A nanobody against the YlxP-like protein of Listeria kieliensis

A tryptophan in a loop, flanked by lysine and glutamine, is the most distinctive residue of this site on the YlxP-like protein from Listeria kieliensis. The binder is a 125-residue nanobody (VHH). All structures and binding effects described here are computed, and none is measured.

Target sequence, possibly a single domain: MIIRAVAAEWIIHDAMNLKEKRSVLKRVLTRTRQKYNVSIAETAFKEKWQRTEVSFAVVSDTRVQCEKETEQVLSFLDSFPEWERIKTEADWV

Starting nanobody: QVQLVETGGGLVQAGGSLRLSCAASGRTSNITSMAWFRQAPGTEREFVALILLDEDTFYADSVKGRFVISRDNDKNMAYLQMNSLKSEDTAIYYCGARQRGSGSYRRRTKSADYWGQGTQVTVSS

Computed backbone of the complex, before any changes:
């Protein structure tokens, strides 16, 4: 059993209040959960209007497969035009 | 449309300080962030500092602890206080701004929807 944990920080450029940020987050997290078998959530900066940290975990039977699935999830998250990734930290659990 | 004008550049000795100003005019009501970039001869433009609407800030590692970005939303101004200047800080400094709805699909911290003309900063040793 191999688990990779990822924490990424994002800027939501057009959000002008918490409600607009939460709308973006809800859509992104919902679509990610629908497409990938990952545990994913906002893990920091919940009070900031234009900043967030989103973390997820990938489980597989090999490190190579975990890294492949991690890249697929990050690429999908990066595909949302409403936000931009500015920092990524990944670790083995 | 937004116009940006930088001021405050000049010649300064190493270890000195300068304060850059960026004035935004035109349709400024939906500016969501302002930033400073710089470009030295023979290099690509590089990110220096970003300030968000709620005044959260980001800095390039090369300037962290020496430069301070700030903004005055009522005056549509951004400022860059540059302290402990080094010769490698010599560059043309550009102000950038992002506007809601104008650049929402341009997902780059290293870019902006609007640019100023730039101001030269020269640090002599």
């Amino acid at each position: 059993m191999i688990i990779r944990a990822v924490a990424a920080e994002w800027i939501i450029h057009d959000a002008m209040n918490l409600k607009e940020k939460r709308s973006v987050l809800k859509r992104v997290l919902t679509r990610t959960r629908q497409k990938y078998n990952v545990s994913i959530a906002e893990t920091a900066f919940k009070e900031k209007w234009q900043r967030t940290e989103v973390s997820f975990a990938v489980v597989s039977d090999t490190r190579v497969q975990c890294e492949k699935e991690t890249e697929q999830v990050l690429s999908f998250l990066d595909s949302f035009p409403e936000w931009e990734r500015i920092k990524t930290e990944a670790d083995w659990v | 449309q937004v116009q940006l004008v930088e001021t405050g550049g000049g010649l300064v000795q190493a270890g000195g300080s300068l304060r850059l100003s960026c004035a935004a005019s035109g349709r400024t009501s939906n500016i969501t962030s302002m930033a400073w970039f710089r470009q030295a001869p023979g290099t690509e433009r590089e990110f220096v500092a970003l300030i968000l609407l709620d005044e959260d800030t980001f800095y390039a590692d090369s300037v962290k602890g020496r430069f301070v970005i700030s903004r005055d939303n009522d005056k549509n101004m951004a400022y860059l206080q540059m302290n402990s200047l080094k010769s490698e800080d010599t560059a043309i400094y550009y102000c950038g701004a992002r506007q809601r709805g104008s650049g929402s699909y341009r997902r780059r911290t290293k870019s902006a929807d609007y640019w100023g003309q730039g101001t030269q900063v020269t640090v002599s040793s």

Numbering runs sequentially along each chain, without an antibody scheme. In the starting model, binder Thr32 in CDR1 hydrogen-bonds to target His13 and Gln50. CDR2 lies against target Ile11, Trp49, Gln50, Arg51 and Ile86, while CDR3 reaches target Asp14, Glu20, Pro81 and Glu84. Each step makes one or more swaps in the current lead, the best design so far, and is compared with it.

1. Y105L is predicted to strengthen binding and becomes the current lead. Tyr105 in CDR3 rests on target Pro81, whereas leucine finds no steady partner. Binder Arg106 gains hydrogen bonds to the backbone of target Asp78 and Ser79, and binder Asn30 meets target Met16, although binder Gly101 and Arg108 lose backbone bonds. Any benefit therefore seems indirect, perhaps from the loop resettling.

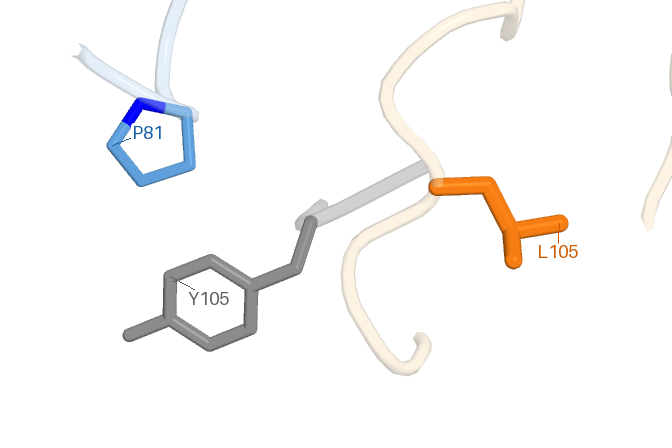
Y105L beside target Pro81, with the old side chain gray, the new one orange and target residues blue. Throughout, dashed lines are the polar contacts of just the one model drawn; the text follows the consensus of the predictions, so the two can differ.

2. T32I + L52F + D54S ranks far worse, and the complex cannot be placed reliably. In the lead, binder Thr32 bonds to the target His13 backbone, Leu52 lies against target Ile11 and Gln50, and Asp54 bonds to the target Trp49 backbone. Isoleucine lacks a hydroxyl, phenylalanine adds bulk and serine has less reach; any could contribute.

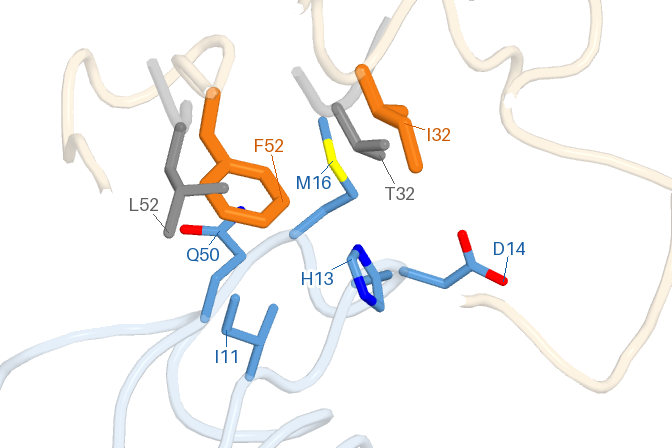
T32I and L52F with target Ile11, His13, Asp14, Met16 and Gln50.

3. L53Y is predicted to weaken binding. Like leucine, this CDR2 tyrosine covers target Met16 and Trp49 and keeps a backbone hydrogen bond to target Gln50. However, neighboring binder Asp54 loses its hold on Trp49, and binder Arg106 its bond to target Asp78. The larger ring may displace the loop around it.

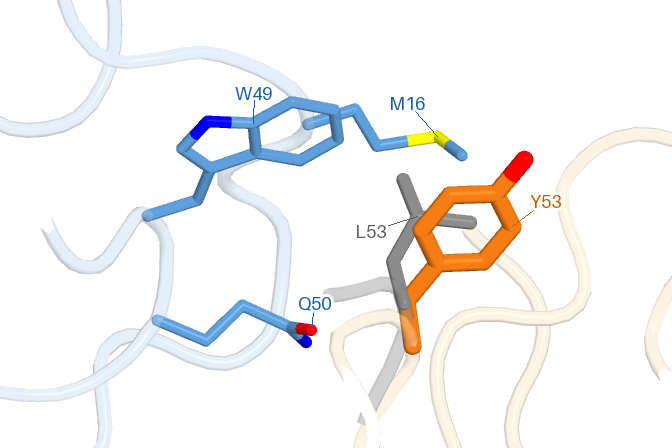
L53Y with target Met16, Trp49 and Gln50.

4. R98H + R108Y, both in CDR3, ranks far worse. The arginines only graze the target, and His98 makes no lasting contact. Tyr108 lies against target Ile11 and His13 and bonds to His13 and Glu84, while binder Asn30 and Thr32 lose packing on target Met16 and Asp14, respectively. These mixed changes do not account for so large a drop.

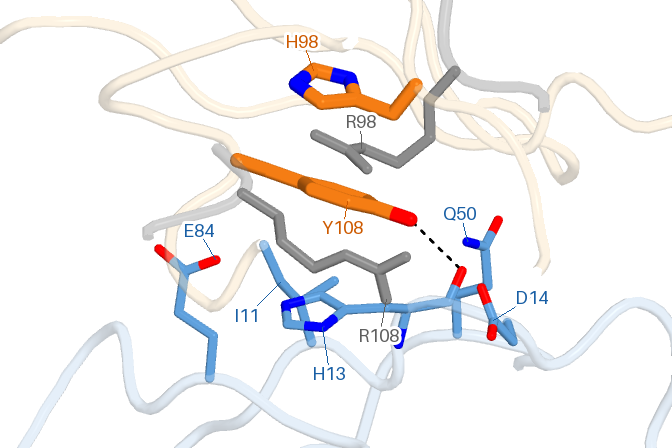
R108Y and R98H with target Ile11, His13, Asp14, Gln50 and Glu84.

5. D56L + R98P + R108H is predicted to weaken binding greatly and yields no trustworthy arrangement of the complex. Leucine cannot reproduce the salt bridge from Asp56 in CDR2 to target Arg51, and proline may constrain the base of CDR3. Their effects cannot be separated from that of His108.

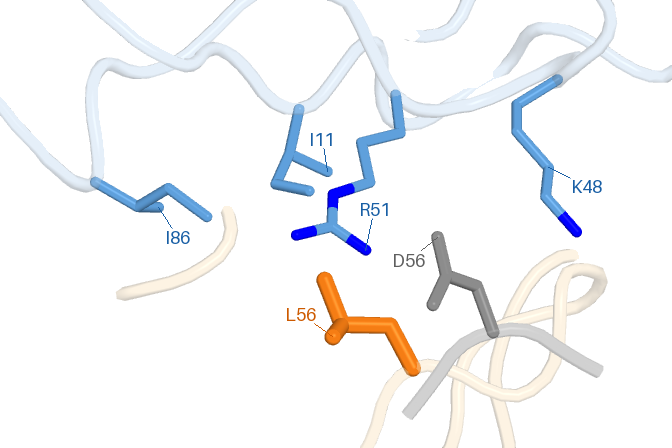
D56L with target Ile11, Lys48, Arg51 and Ile86.

6. D56W alone ranks far worse. The indole spreads over target Trp10, Ile11, Arg51 and Ile86, but the salt bridge to Arg51 is gone. Binder Phe58 also leaves Arg51, and binder Asp54 stops packing against target Trp49. Added nonpolar surface appears to be a poor substitute for a compact acid beside this arginine.

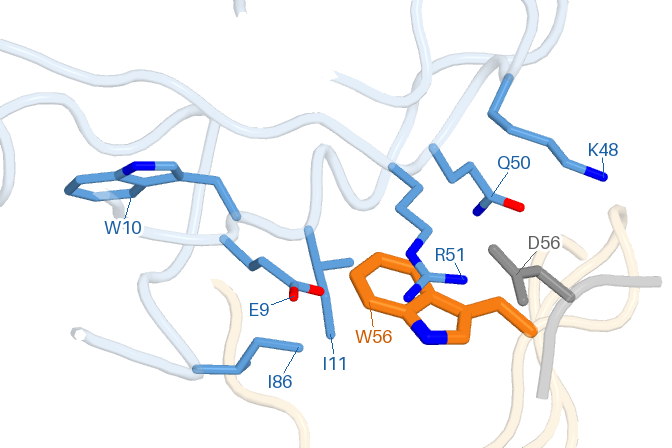
D56W with nearby target residues, including Trp10, Ile11, Arg51 and Ile86.

7. With L52F + L53V + R98L the design ranks far worse, and its position on the target is uncertain. The CDR2 leucines of the lead cover target Ile11, Met16, Trp49 and Gln50. Enlarging one and shortening the other may spoil that fit, though the loss of binder Arg98 could also matter.

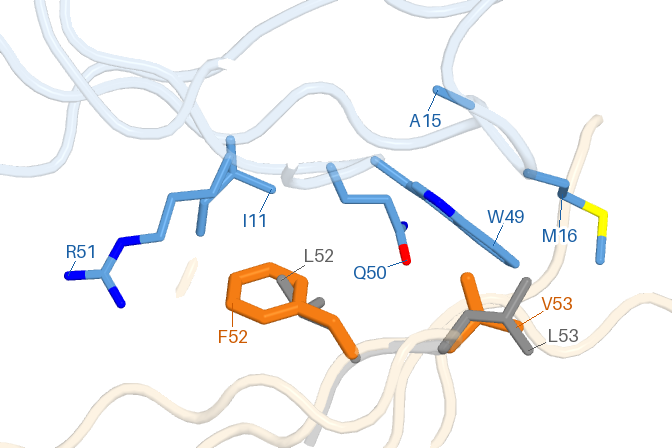
L53V and L52F with target residues including Ile11, Met16, Trp49 and Gln50.

8. L52R + L53V is predicted to weaken binding sharply, again without a dependable model of the complex. Binder Arg98 is intact here, so changing these CDR2 leucines is enough for a large loss. Arginine would put a charge against nonpolar target Ile11, and valine would reach less far toward target Met16 and Trp49.

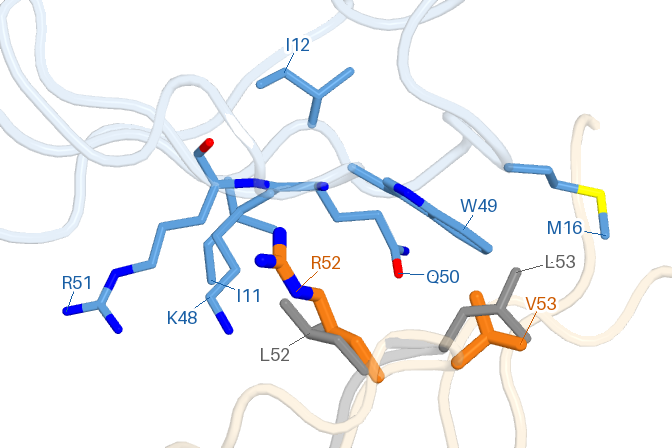
L52R and L53V, laid onto the earlier design's pose, with target residues including Ile11, Met16, Trp49 and Gln50.

9. L53Q + D56T + T109E ranks worse. Binder Gln53 keeps target Met16 and Gln50 but leaves Trp49, and Thr56 touches target Arg51 without pairing charges. In CDR3, Glu109 gives up threonine's hydrogen bonds to target Glu84 and brings a like charge near it. Each is a plausible cost, and new contacts from binder Asp54 to target Lys48 and Gln50 apparently do not compensate.

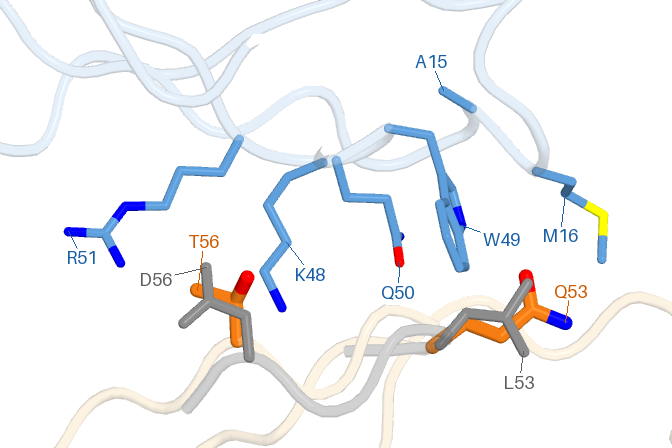
L53Q and D56T with target residues including Met16, Trp49, Gln50 and Arg51.

10. F58H + L105Y + R108L ranks better and is carried forward, reversing the swap of step 1. His58 in CDR2 retains target Ile86 but releases Ile11 and Arg51. Binder Tyr105 returns to target Pro81, and Leu108 settles against target His13 with a backbone bond to Glu84. Binder Arg98 gains a salt bridge to target Asp14, while the bonds from binder Arg106 disappear. A better-seated CDR3 may be responsible, but no single swap can be credited.

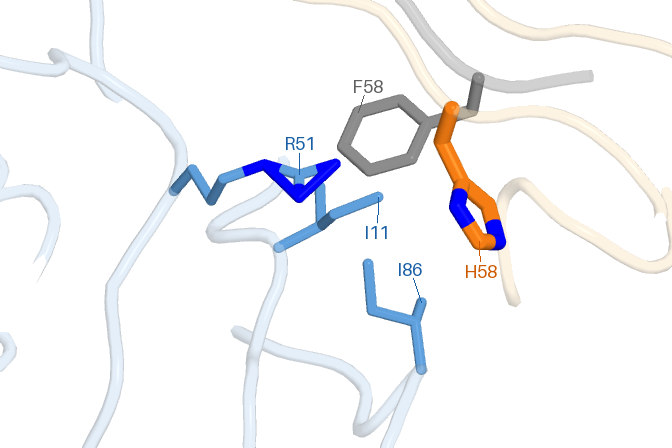
F58H with target Ile11, Arg51 and Ile86.

11. T32N is predicted to weaken binding substantially. The CDR1 asparagine still hydrogen-bonds to target His13 and Asp14, yet it loses threonine's packing against Asp14 and Met16 and the backbone bond to target Gln50. Polar contacts gained in CDR3 do not make up for this. Threonine's branched shape probably matters along with its hydroxyl.

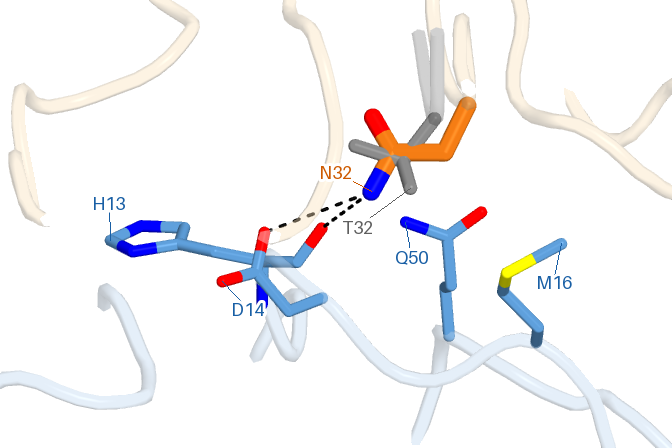
T32N with target His13, Asp14, Met16 and Gln50.

12. S29W + L52Q + T109K ranks far worse and leaves the binding geometry unresolved. Binder Ser29 only brushes target Met16, but the other swaps replace established contacts: Leu52 against target Ile11 and Gln50, and Thr109 bonded to target Glu84. Although lysine complements that glutamate in charge, the combination fares poorly, and the cause cannot be isolated.

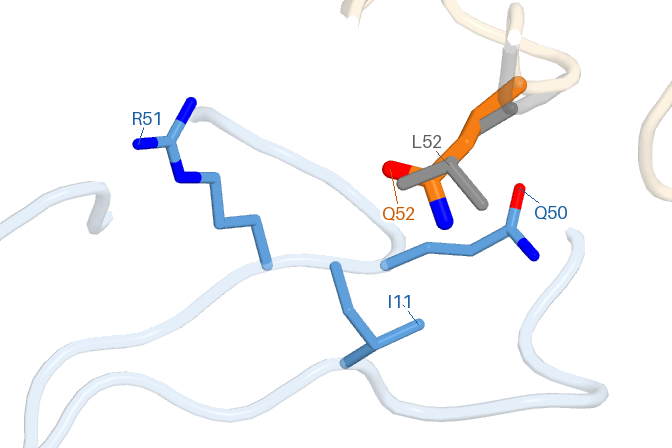
L52Q with target Ile11, Gln50 and Arg51.

13. H58K is predicted to weaken binding by a wide margin. Lysine touches target Ile86 as histidine does, while binder Asp56 loses packing on target Arg51 and binder Tyr105 picks up target Glu82. These small shifts explain little. A positive charge near Arg51 may be unfavorable, or the position may need a ring.

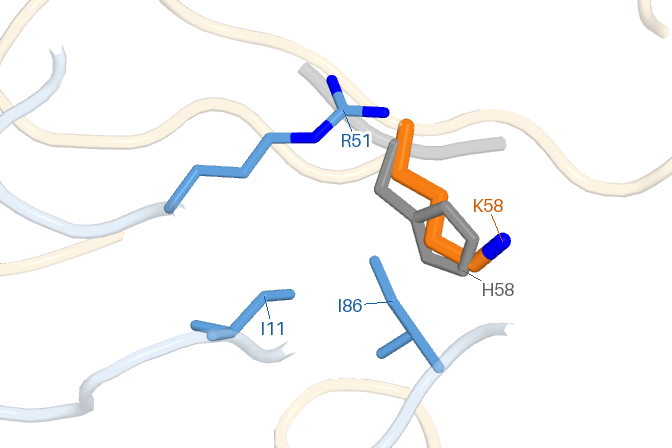
H58K with target Ile11, Arg51 and Ile86.

14. S29F + D54Q is predicted to strengthen binding and becomes the current lead. Phe29 in CDR1 contacts target Met16 as faintly as serine does. Gln54 in CDR2 keeps the hold on target Trp49 and extends to Lys48, which now also forms a salt bridge with binder Asp56. Binder Leu50 gains target Ile11 and Leu53 gains target Gln50, though binder Thr57 loses a backbone bond to target Arg51. This suggests a snugger CDR2, but neither swap is tested alone.

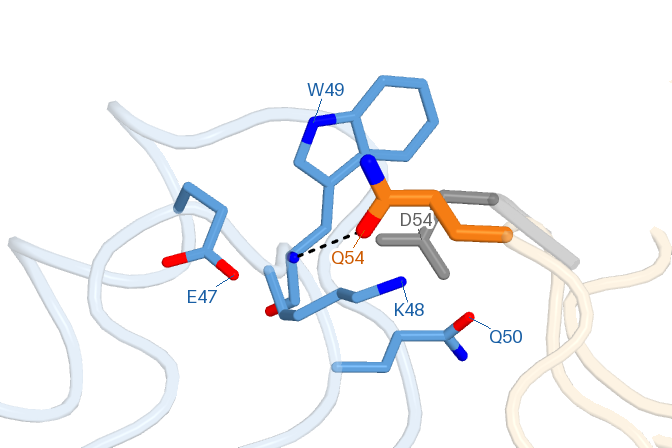
D54Q with target Glu47, Lys48, Trp49 and Gln50.

15. G101S ranks about the same, so the lead keeps glycine. Both residues bond to target Asp14 through the CDR3 backbone, which is probably why a small added side chain makes little difference.

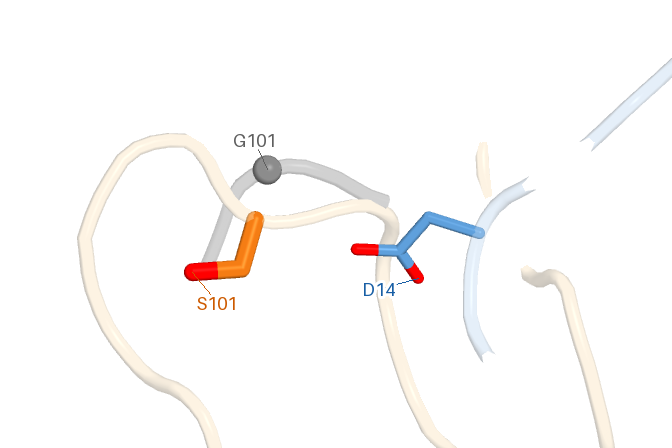
G101S beside target Asp14.

16. L50T + R107P + L108S leaves predicted binding essentially unchanged and is not adopted. Binder Thr50 nearly loses target Ile11, and Pro107 stays against target Glu84 without arginine's salt bridge. Ser108 trades packing on target His13 for a hydrogen bond and keeps its backbone bond to Glu84. Either these side chains are dispensable or their gains and losses cancel.

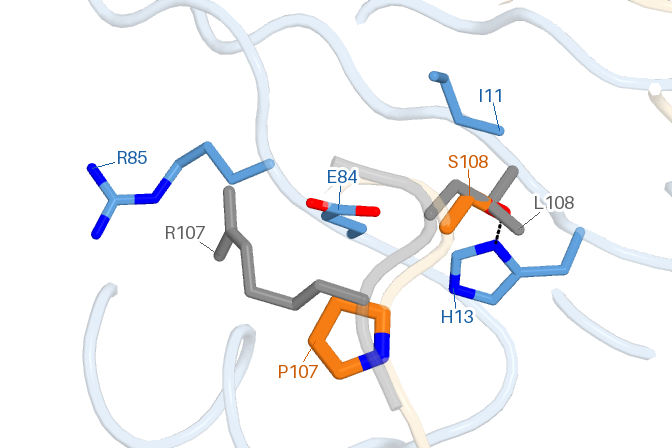
L108S and R107P with target Ile11, His13, Glu84 and Arg85.

17. L53I ranks level with the lead, which retains leucine. Isoleucine preserves the packing against target Met16, Trp49 and Gln50, along with the backbone bond to Gln50. Given the poorer result with tyrosine, this position seems to suit an aliphatic side chain of about leucine's size.

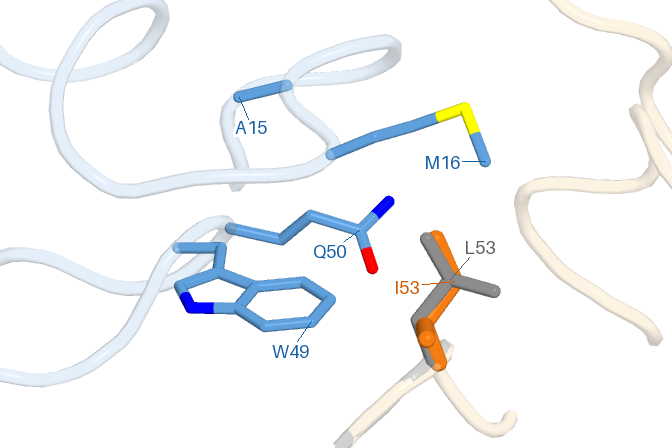
L53I with target Ala15, Met16, Trp49 and Gln50.

18. N30K has no clear effect on predicted binding and is not kept. Lysine in CDR1 lies against target Met16, which asparagine scarcely reaches. The extra contact may be too peripheral, or the side chain too mobile, to help.

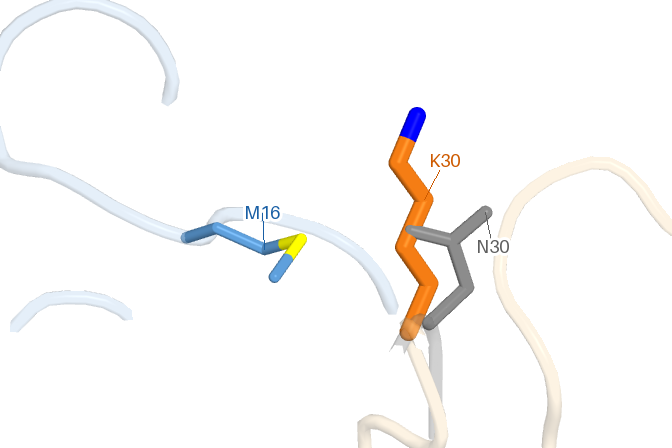
N30K beside target Met16.

19. Q99Y + R100H + Y105F, all in CDR3, ranks worse and is set aside. Tyr99 remains marginal to target Asp14, and Phe105 still rests on target Pro81. His100 keeps target Asp14 and Met16 but replaces arginine's salt bridge to Glu20 with a hydrogen bond. Binder Arg98 also loses its salt bridge to Asp14, and Thr32 its hydrogen bond there. Weaker charge pairing is a likely explanation, though the swaps are not separated.

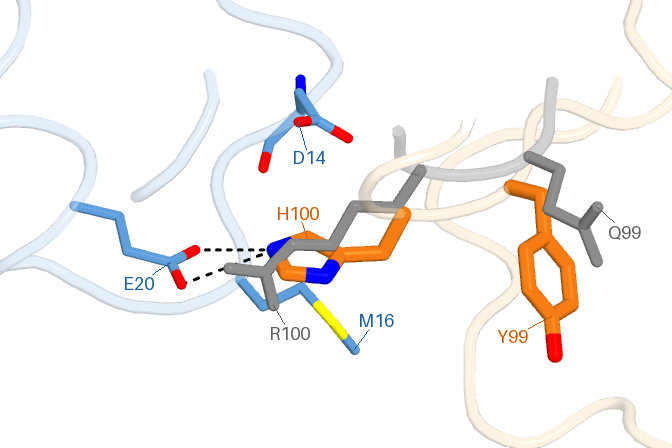
R100H and Q99Y with target Asp14, Met16 and Glu20.

The best design overall is that of step 14, which differs from the start by S29F + D54Q + F58H + R108L. It ranks far better than the starting nanobody, and its interface is predicted with confidence.

Final nanobody: QVQLVETGGGLVQAGGSLRLSCAASGRTFNITSMAWFRQAPGTEREFVALILLQEDTHYADSVKGRFVISRDNDKNMAYLQMNSLKSEDTAIYYCGARQRGSGSYRRLTKSADYWGQGTQVTVSS

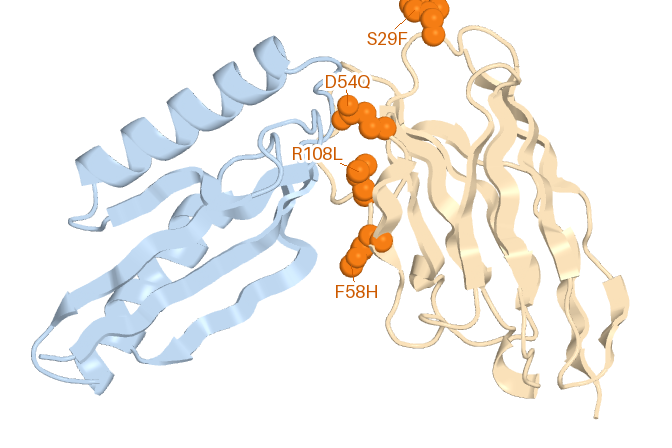
The final complex, with the target pale blue, the binder pale orange and side chains that differ from the start as orange spheres.

The predictions favor a close-fitting CDR1 and CDR2 bordered by complementary charges. Binder position 32 prefers threonine, which combines hydrogen bonding with packing at target Asp14 and Met16. Position 53 takes leucine or isoleucine against target Met16 and Trp49. Leu52, against target Ile11, is best retained, although its replacements are only tested alongside other swaps. Binder Asp56 suits target Lys48 and Arg51, Gln54 fits along target Lys48 and Trp49, and His58 is preferred to lysine beside target Ile86.

In CDR3, the favored design pairs binder Arg98 and Arg100 with target Asp14 and Glu20, and bonds to target Glu84 through Thr109 and the backbone of position 108. Binder positions 30 and 101 tolerate the swaps tried, as do 50, 107 and 108 when changed together. The predictions argue against asparagine at 32, tyrosine at 53, tryptophan at 56 and lysine at 58 and, less directly, against an acid facing target Glu84. Extra contact is not favored when it comes at the cost of a salt bridge at binder position 56 or the close fit of CDR2.